# Substitutions in a minibinder against fibrillarin

The target was the eukaryotic rRNA 2'-O-methyltransferase fibrillarin.

Target sequence: MPPGSKVLYLGAASGTTVSHVSDIVGPEGLVYAVEFSHRPGRELINVAKKRTNIIPIIEDARHPHKYRMLIGMVDTIFADVAQPDQGRIVALNAQHFLKNGGHFVISIKASCIDSTAQPEAVFAAEVKKMQADKLKPQEQITLEPYERDHAVVVGVYRPLPKST

Starting binder sequence: SKIFEKLLKRAEKFEKKHSKKMNKIEKKAMKLLIKVLKKMENSDSSIAYILMIHILLKMLEKNKKHKNHHKVVKFIKEILEELVEALNQ

Here is the predicted structure of the unmutated complex.
């Protein structure tokens, strides 16, 4: 049996996608869903009332210290934050909550980061910043050339150095 | 368990059977699904890749410029459901 699957979900919005993540991790798993905005946060709370494996956290993901007492270590960070500083937000939350060897899944919308650069350049720059914070990419998928603005990166968090 | 190997074979069979009827975005989505399933077959890290498949599905559903991709969407949903069931055994 795998270890308990705990996911920290950054940018939960109204909870529609969080419900799918709740189904994926199952009744033995747990989803900490972080949303700052009042209106989507109220909807998220309503979703969590129906799904006992969702813990809504109505806080700013830029300030994980404000909710660190609510969350134990997690196996995975999922981020779908439409903000230019998403990479920094993910790195900061990983430092607080992501186990060494844990995974991250980040949804990147290039136009939210830098609408003046080519999407491919934006994705590469974001990945490079994440690597500086010990977030090592393992897979990147896009639907280019049919969808150029969106990429998904999966990787592993290794804050502790590994011998070669 | 060999569930990932089984699902990979199903995905490859589906792609071969339906390749002539798939549009270009559907073909790419299937190639990406097969790539991810191959990674899962050789790895014990499943939650992150299941989430990646979920996002791939979301990206495909969002692309309204392509008609008649419902068979591929339905197939990916079935694969995802079976992966989730295997995880919660």
């Amino acid at each position: 049996m795998p270890p308990g699957s705990k996911v920290l979900y950054l940018g939960a919005a109204s909870g529609t996608t969080v419900s799918h993540v709740s189904d994926i991790v199952g009744p033995e798993g747990l989803v900490y869903a972080v949303e700052f905005s009042h209106r989507p946060g109220r909807e998220l709370i309503n979703v969590a009332k129906k799904r006992t494996n969702i813990i809504p956290i109505i806080e700013d993901a830029r300030h994980p210290h404000k909710y660190r007492m609510l969350i134990g270590m997690v196996d995975t960070i999922f981020a779908d934050v439409a903000q230019p500083d998403q990479g920094r937000i993910v790195a900061l939350n990983a430092q607080h909550f992501l186990k060494n060897g844990g995974h991250f899944v980040i949804s990147i919308k290039a136009s939210c980061i830098d609408s003046t650069a080519q999407p491919e350049a934006v994705f590469a720059a974001e990945v490079k910043k994440m690597q500086a914070d010990k977030l090592k990419p393992q897979e990147q998928i896009t639907l280019e050339p049919y969808e150029r603005d969106h990429a998904v990166v999966v990787g592993v968090y290794r804050p502790l150095p590994k011998s070669t | 368990s060999k569930i990932f190997e089984k699902l990979l074979k199903r995905a490859e069979k589906f792609e071969k059977k339906h390749s002539k009827k798939m549009n270009k975005i559907e073909k790419k989505a299937m190639k990406l699904l097969i790539k991810v399933l191959k990674k899962m077959e050789n790895s014990d890290s499943s939650i992150a890749y299941i989430l990646m498949i979920h996002i791939l599905l979301k990206m495909l559903e969002k692309n309204k410029k392509h008609k008649n991709h419902h068979k591929v969407v339905k197939f990916i949903k079935e694969i995802l459901e079976e992966l989730v069931e295997a995880l919660n055994q």

All structures and binding effects were computed, not measured.

## Trial 1

M52→K changed a residue in binder helix 3 that lay against target E139, I141 and V152–V154. The modelled variant appeared to be a far weaker binder. It found no reliable binding position, probably because lysine's charge was costly to bury on these largely hydrophobic strands.

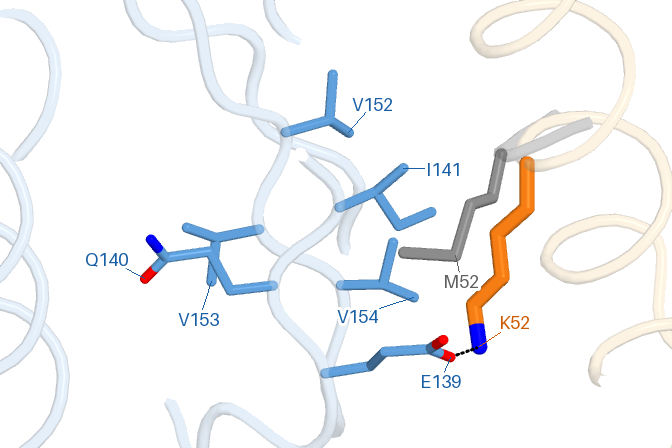
M52→K near target E139–I141 and V152–V154, with the old side chain gray, the new one orange and target residues blue. Each close-up shows one of several predicted models, with close polar atoms joined by dashes; the discussion ignores those that don't recur across predictions.

## Trial 2

Y49→L/I55→R altered helix 3, where Y49 touched target E139 and V154, and I55 touched target F78 and V152. The pair was a large predicted loss for binding. No convincing complex emerged. Arginine in a nonpolar patch was the likelier cause, although neither substitution was tested alone.

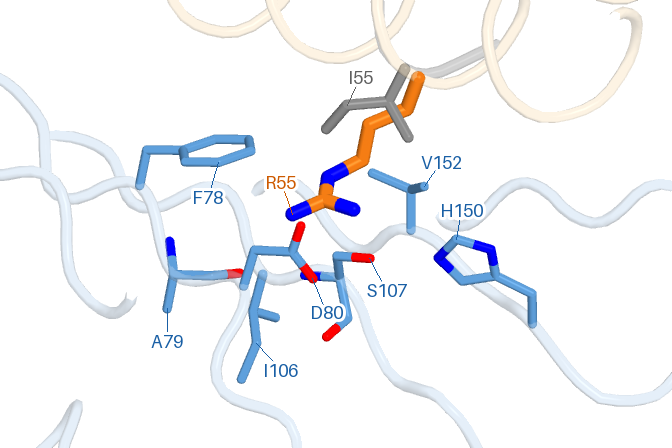
I55→R, overlaid on the parent's pose, near target F78, D80, S107 and V152.

## Trial 3

A48→L/N88→H enlarged a helix 3 alanine resting on target H103 and replaced a helix 4 asparagine that grazed target D23–P27. Our calculations indicated that this disfavored complex formation. L48 added target V154, while H88 met target P3 and hydrogen-bonded to the backbone of D23 and I24. However, binder K35 lost its salt bridge to target E139, and binder Y49 and M52 lost some packing, suggesting that the added bulk displaced better contacts.

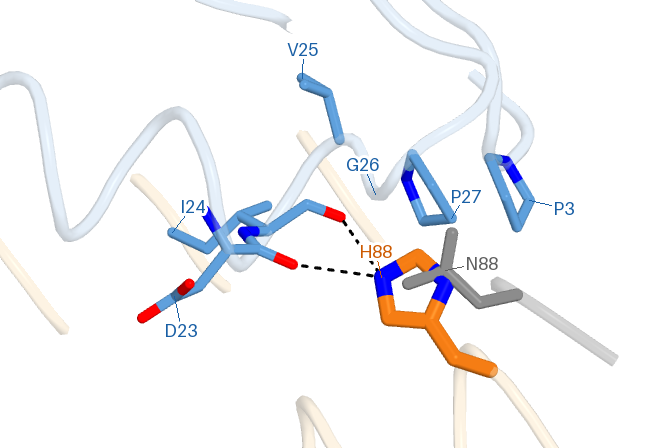
N88→H near target P3 and D23–P27.

## Trial 4

K28→E/K35→V removed two helix 2 lysines. K28 had lain on target L143 and hydrogen-bonded to the E144 backbone, and K35 had paired with target E139. After the change, predicted affinity was lower. Both new residues made only glancing contact, and this acidic edge of the target probably preferred positive partners.

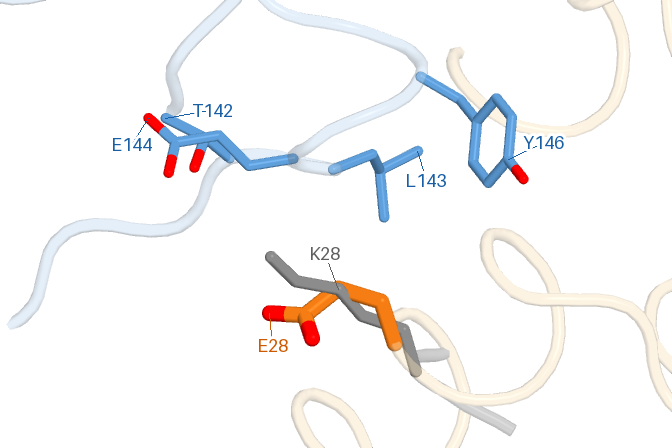
K28→E near target T142–E144 and Y146.

## Trial 5

K39→R/A48→G replaced a helix 2 lysine that skimmed target Q138 and E139, and removed the methyl group resting on target H103. In the model, the variant seemed a weaker binder. R39 formed a salt bridge with target E139, but G48 only brushed target V105 and V154. Lost packing and glycine's poor helix propensity may have outweighed the new bridge.

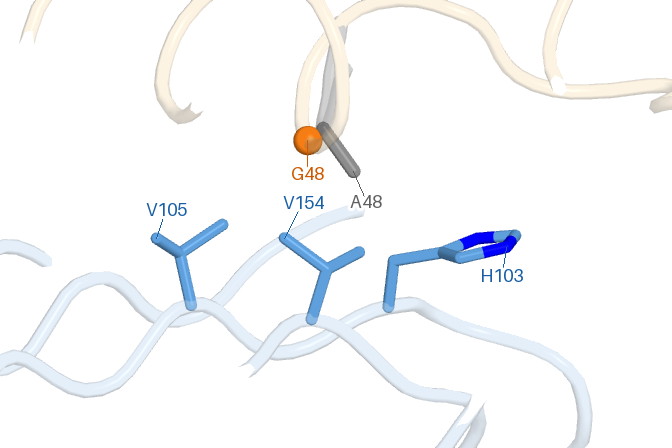
A48→G near target H103, V105 and V154.

## Trial 6

A29→K/K39→I changed helix 2 residues in marginal contact with the target, A29 at L143 and K39 at Q138 and E139. It was a computed loss for binding. K29 reached target Y146 and I39 reached target I141, but the binder sat differently, so neither contact could be judged separately.

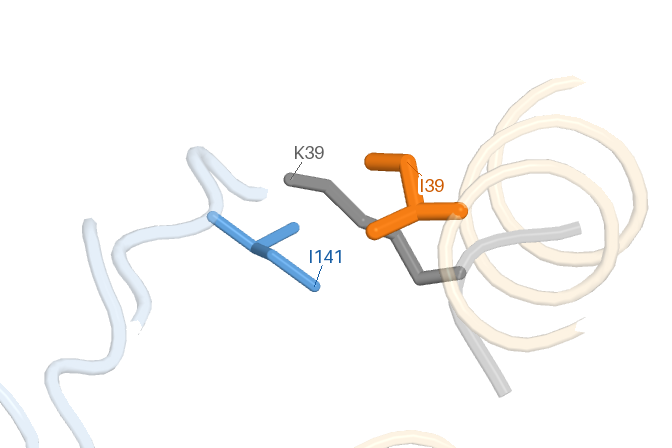
K39→I near target I141, with the parent binder overlaid on the new pose.

## Trial 7

S45→H replaced a binder loop serine that had no consistent target contact. Our calculations indicated that it was roughly neutral toward complex formation. Histidine found no lasting partner either, which plausibly explained the result, and the parent sequence was retained.

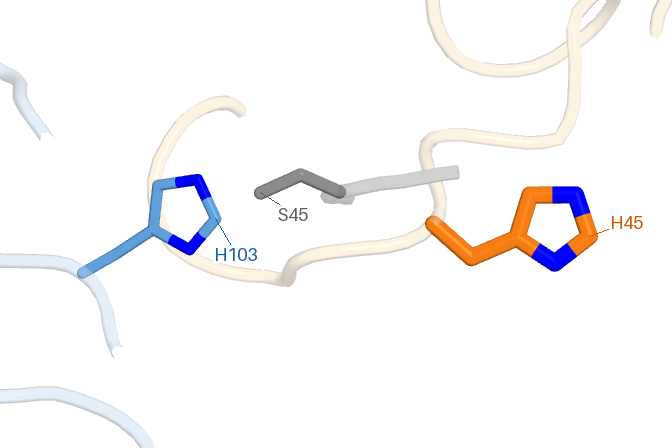
S45→H near target H103.

## Trial 8

K24→S/I25→Y altered helix 2, where both residues touched target Y146 and I25 also touched target L143. Afterward, predicted affinity was about the same. S24 disengaged, while Y25 lay against target P145 and Y146, so the ring may have offset the lost packing. Neither substitution was kept.

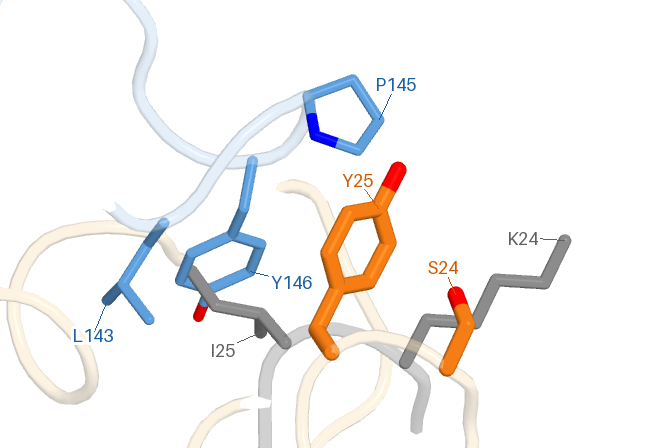
K24→S/I25→Y near target L143, P145 and Y146.

## Trial 9

H54→L replaced a helix 3 histidine lying against H20 and I24 on a target helix. The modelled variant appeared to be a stronger binder and became the parent sequence. L54 stayed on target H20, while binder K28 and S45 gained packing with target Y146 and H103, respectively. Leucine, which favors helices and is cheaper to bury than histidine, probably seated helix 3 better.

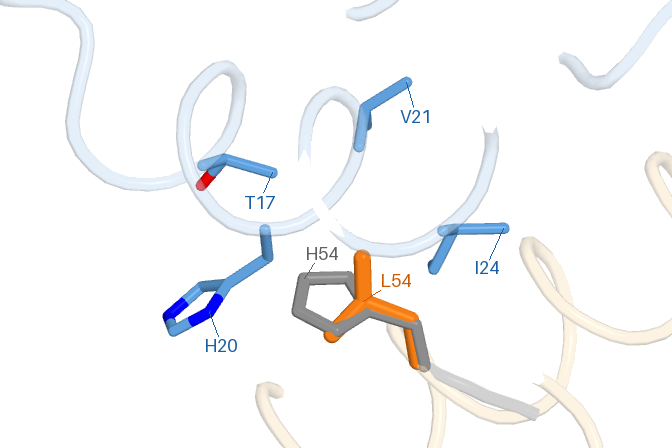
H54→L near target T17, H20, V21 and I24.

## Trial 10

V36→L/S45→N lengthened a helix 2 valine that scarcely reached target I141 and replaced the loop serine, now hydrogen-bonded to target H103. The pair was a predicted gain for binding and was carried forward. L36 settled against target I141, and N45 touched target M1 and hydrogen-bonded to T76 and H103. Better reach at either position could have helped, despite some packing lost along helix 3.

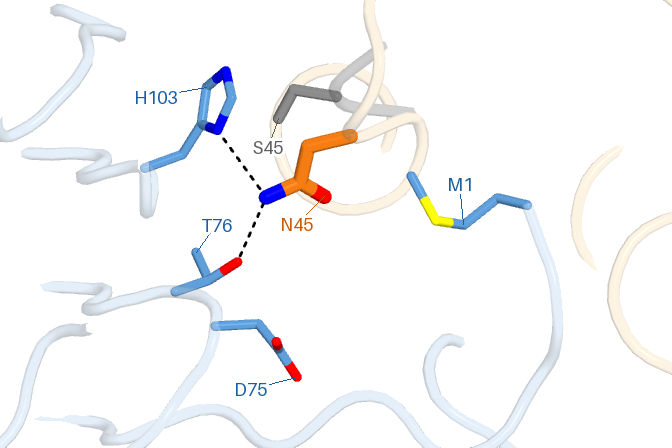
S45→N near target M1, D75, T76 and H103.

## Trial 11

A29→R/L60→V changed residues in helices 2 and 3 that both grazed target L143. Our calculations indicated that this strongly disfavored complex formation. R29 only skirted target T142–E144, and V60 had no stable contact. Binder I25 and K28 came off target L143, and binder K24 off target Y146. A bulky arginine or a shortened leucine may have shifted helix 2.

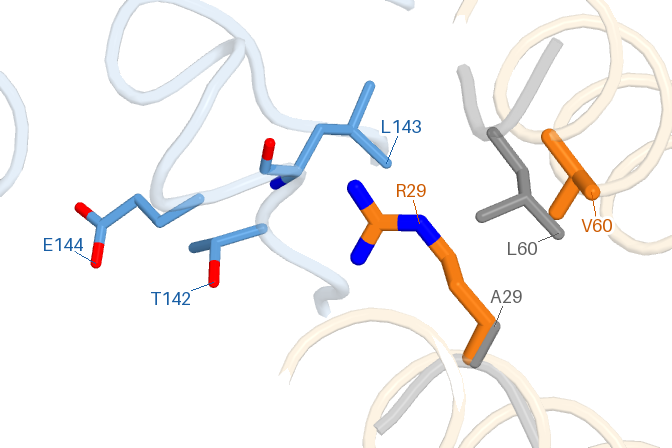
A29→R/L60→V near target T142–E144.

## Trial 12

M52→K was applied to the updated parent sequence, where methionine touched target V105, I141 and V152–V154. After the substitution, predicted affinity was far lower. No dependable binding position was found, suggesting that the gains elsewhere could not pay for a buried charge.

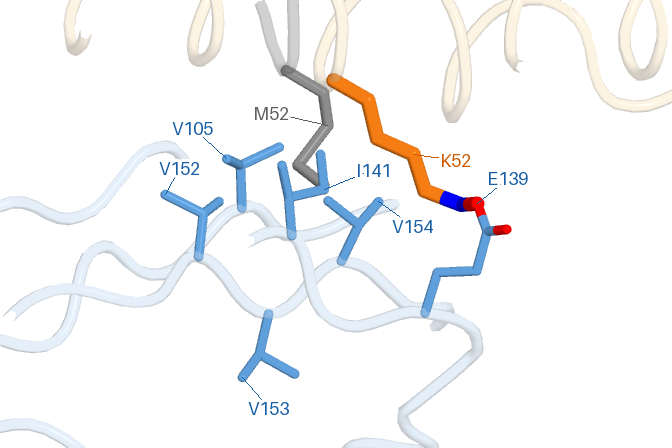
M52→K near target V105, E139, I141 and V152–V154.

## Trial 13

M52→F put an aromatic ring in place of the same methionine, amid target V105, I141 and V152–V154. Modelled with the target, the variant seemed a weaker binder. F52 kept most of those neighbors and added target E139 and Q140, but left V105. Binder K28 traded target L143 and E144 for T142, and binder K24 lost target Y146. The rigid ring probably fitted less well than flexible methionine.

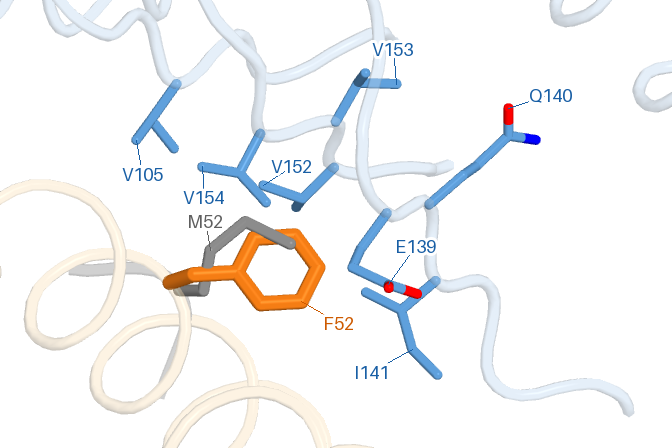
M52→F near target V105, E139–I141 and V152–V154.

## Trial 14

K24→P/I55→M replaced the helix 2 lysine on target Y146 and the helix 3 isoleucine on target F78 and V152. It was a computed gain for binding, and both substitutions entered the parent sequence. Each new residue kept the same partners, and binder L51 regained contact with target F78. Unbranched methionine may have let its neighbor settle, though proline's contribution could not be separated.

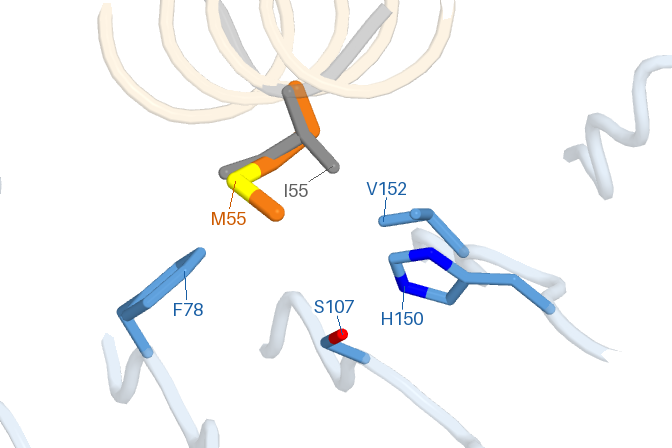
I55→M near target F78, S107, H150 and V152.

## Trial 15

L32→V shortened a helix 2 residue resting on target I141. Our calculations indicated an essentially neutral effect on complex formation, and leucine was retained. V32 still reached target I141, so a smaller aliphatic side chain apparently sufficed.

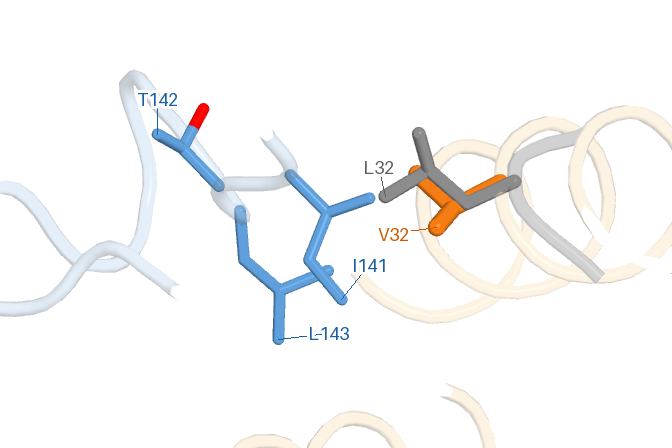
L32→V near target I141–L143.

## Trial 16

L56→F enlarged a helix 3 residue that also lay on target I141. After this change, predicted affinity was lower. F56 kept that contact, but binder I25, N45 and I47 lost interactions with target L143, T76 and V25, respectively. Although other packing appeared, the ring may have nudged the binder out of its best fit.

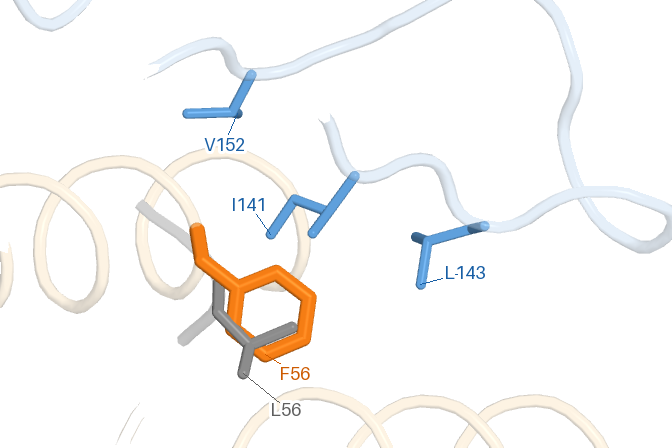
L56→F near target I141, L143 and V152.

## Trial 17

K27→R/M52→K changed a helix 2 lysine with no regular target partner, along with the methionine on target V105, I141 and V152–V154. The modelled variant appeared to be a far weaker binder. K52 formed a salt bridge with target E139 but left V105, V152 and V153, while binder K35 lost its own bridge to E139. R27 stayed unengaged. Given trials 1 and 12, K52 was the probable cause.

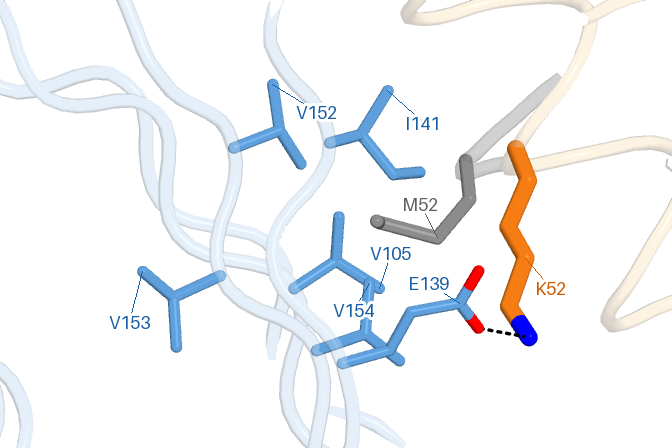
M52→K near target V105, E139, I141 and V152–V154.

## Final design and target preferences

The best design carried K24→P/V36→L/S45→N/H54→L/I55→M and was predicted to bind far better than the starting design.

Final binder sequence: SKIFEKLLKRAEKFEKKHSKKMNPIEKKAMKLLIKLLKKMENSDNSIAYILMILMLLKMLEKNKKHKNHHKVVKFIKEILEELVEALNQ

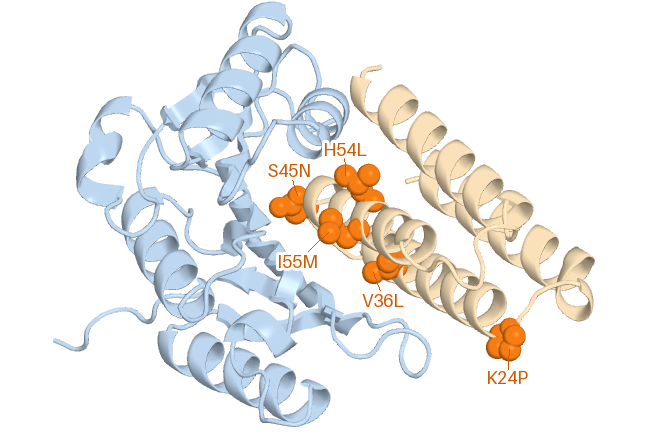
The final complex, with the target pale blue, the binder pale orange and side chains differing from the start as orange spheres.

The predictions favored a hydrophobic face on binder helix 3. L51, M52, M55 and L56 covered target F78, V105, I141 and V152–V154, with binder M59 beside target L143 and H150. Binder I47, I50, L54 and V84 lay along the target helix bearing H20 and I24. Single substitutions supported methionine at 52 and leucine at 54 and 56.

Around this core, the favored design placed nonpolar residues at binder 32 and 36 against target I141, and at 24 and 25 against target Y146. Binder lysines 28, 35 and 39 met the target's acidic E139–E144 edge, and binder N45 hydrogen-bonded to target T76 and H103. Support for P24, L36, N45 and M55 came only from paired substitutions.

The predictions disfavored charge in the core, above all at binder 52, and phenylalanine at 52 or 56. More tentatively, paired substitutions argued for keeping the binder's alanines at 29 and 48 and its lysines at 28 and 35. New contacts often failed to help when established ones were lost.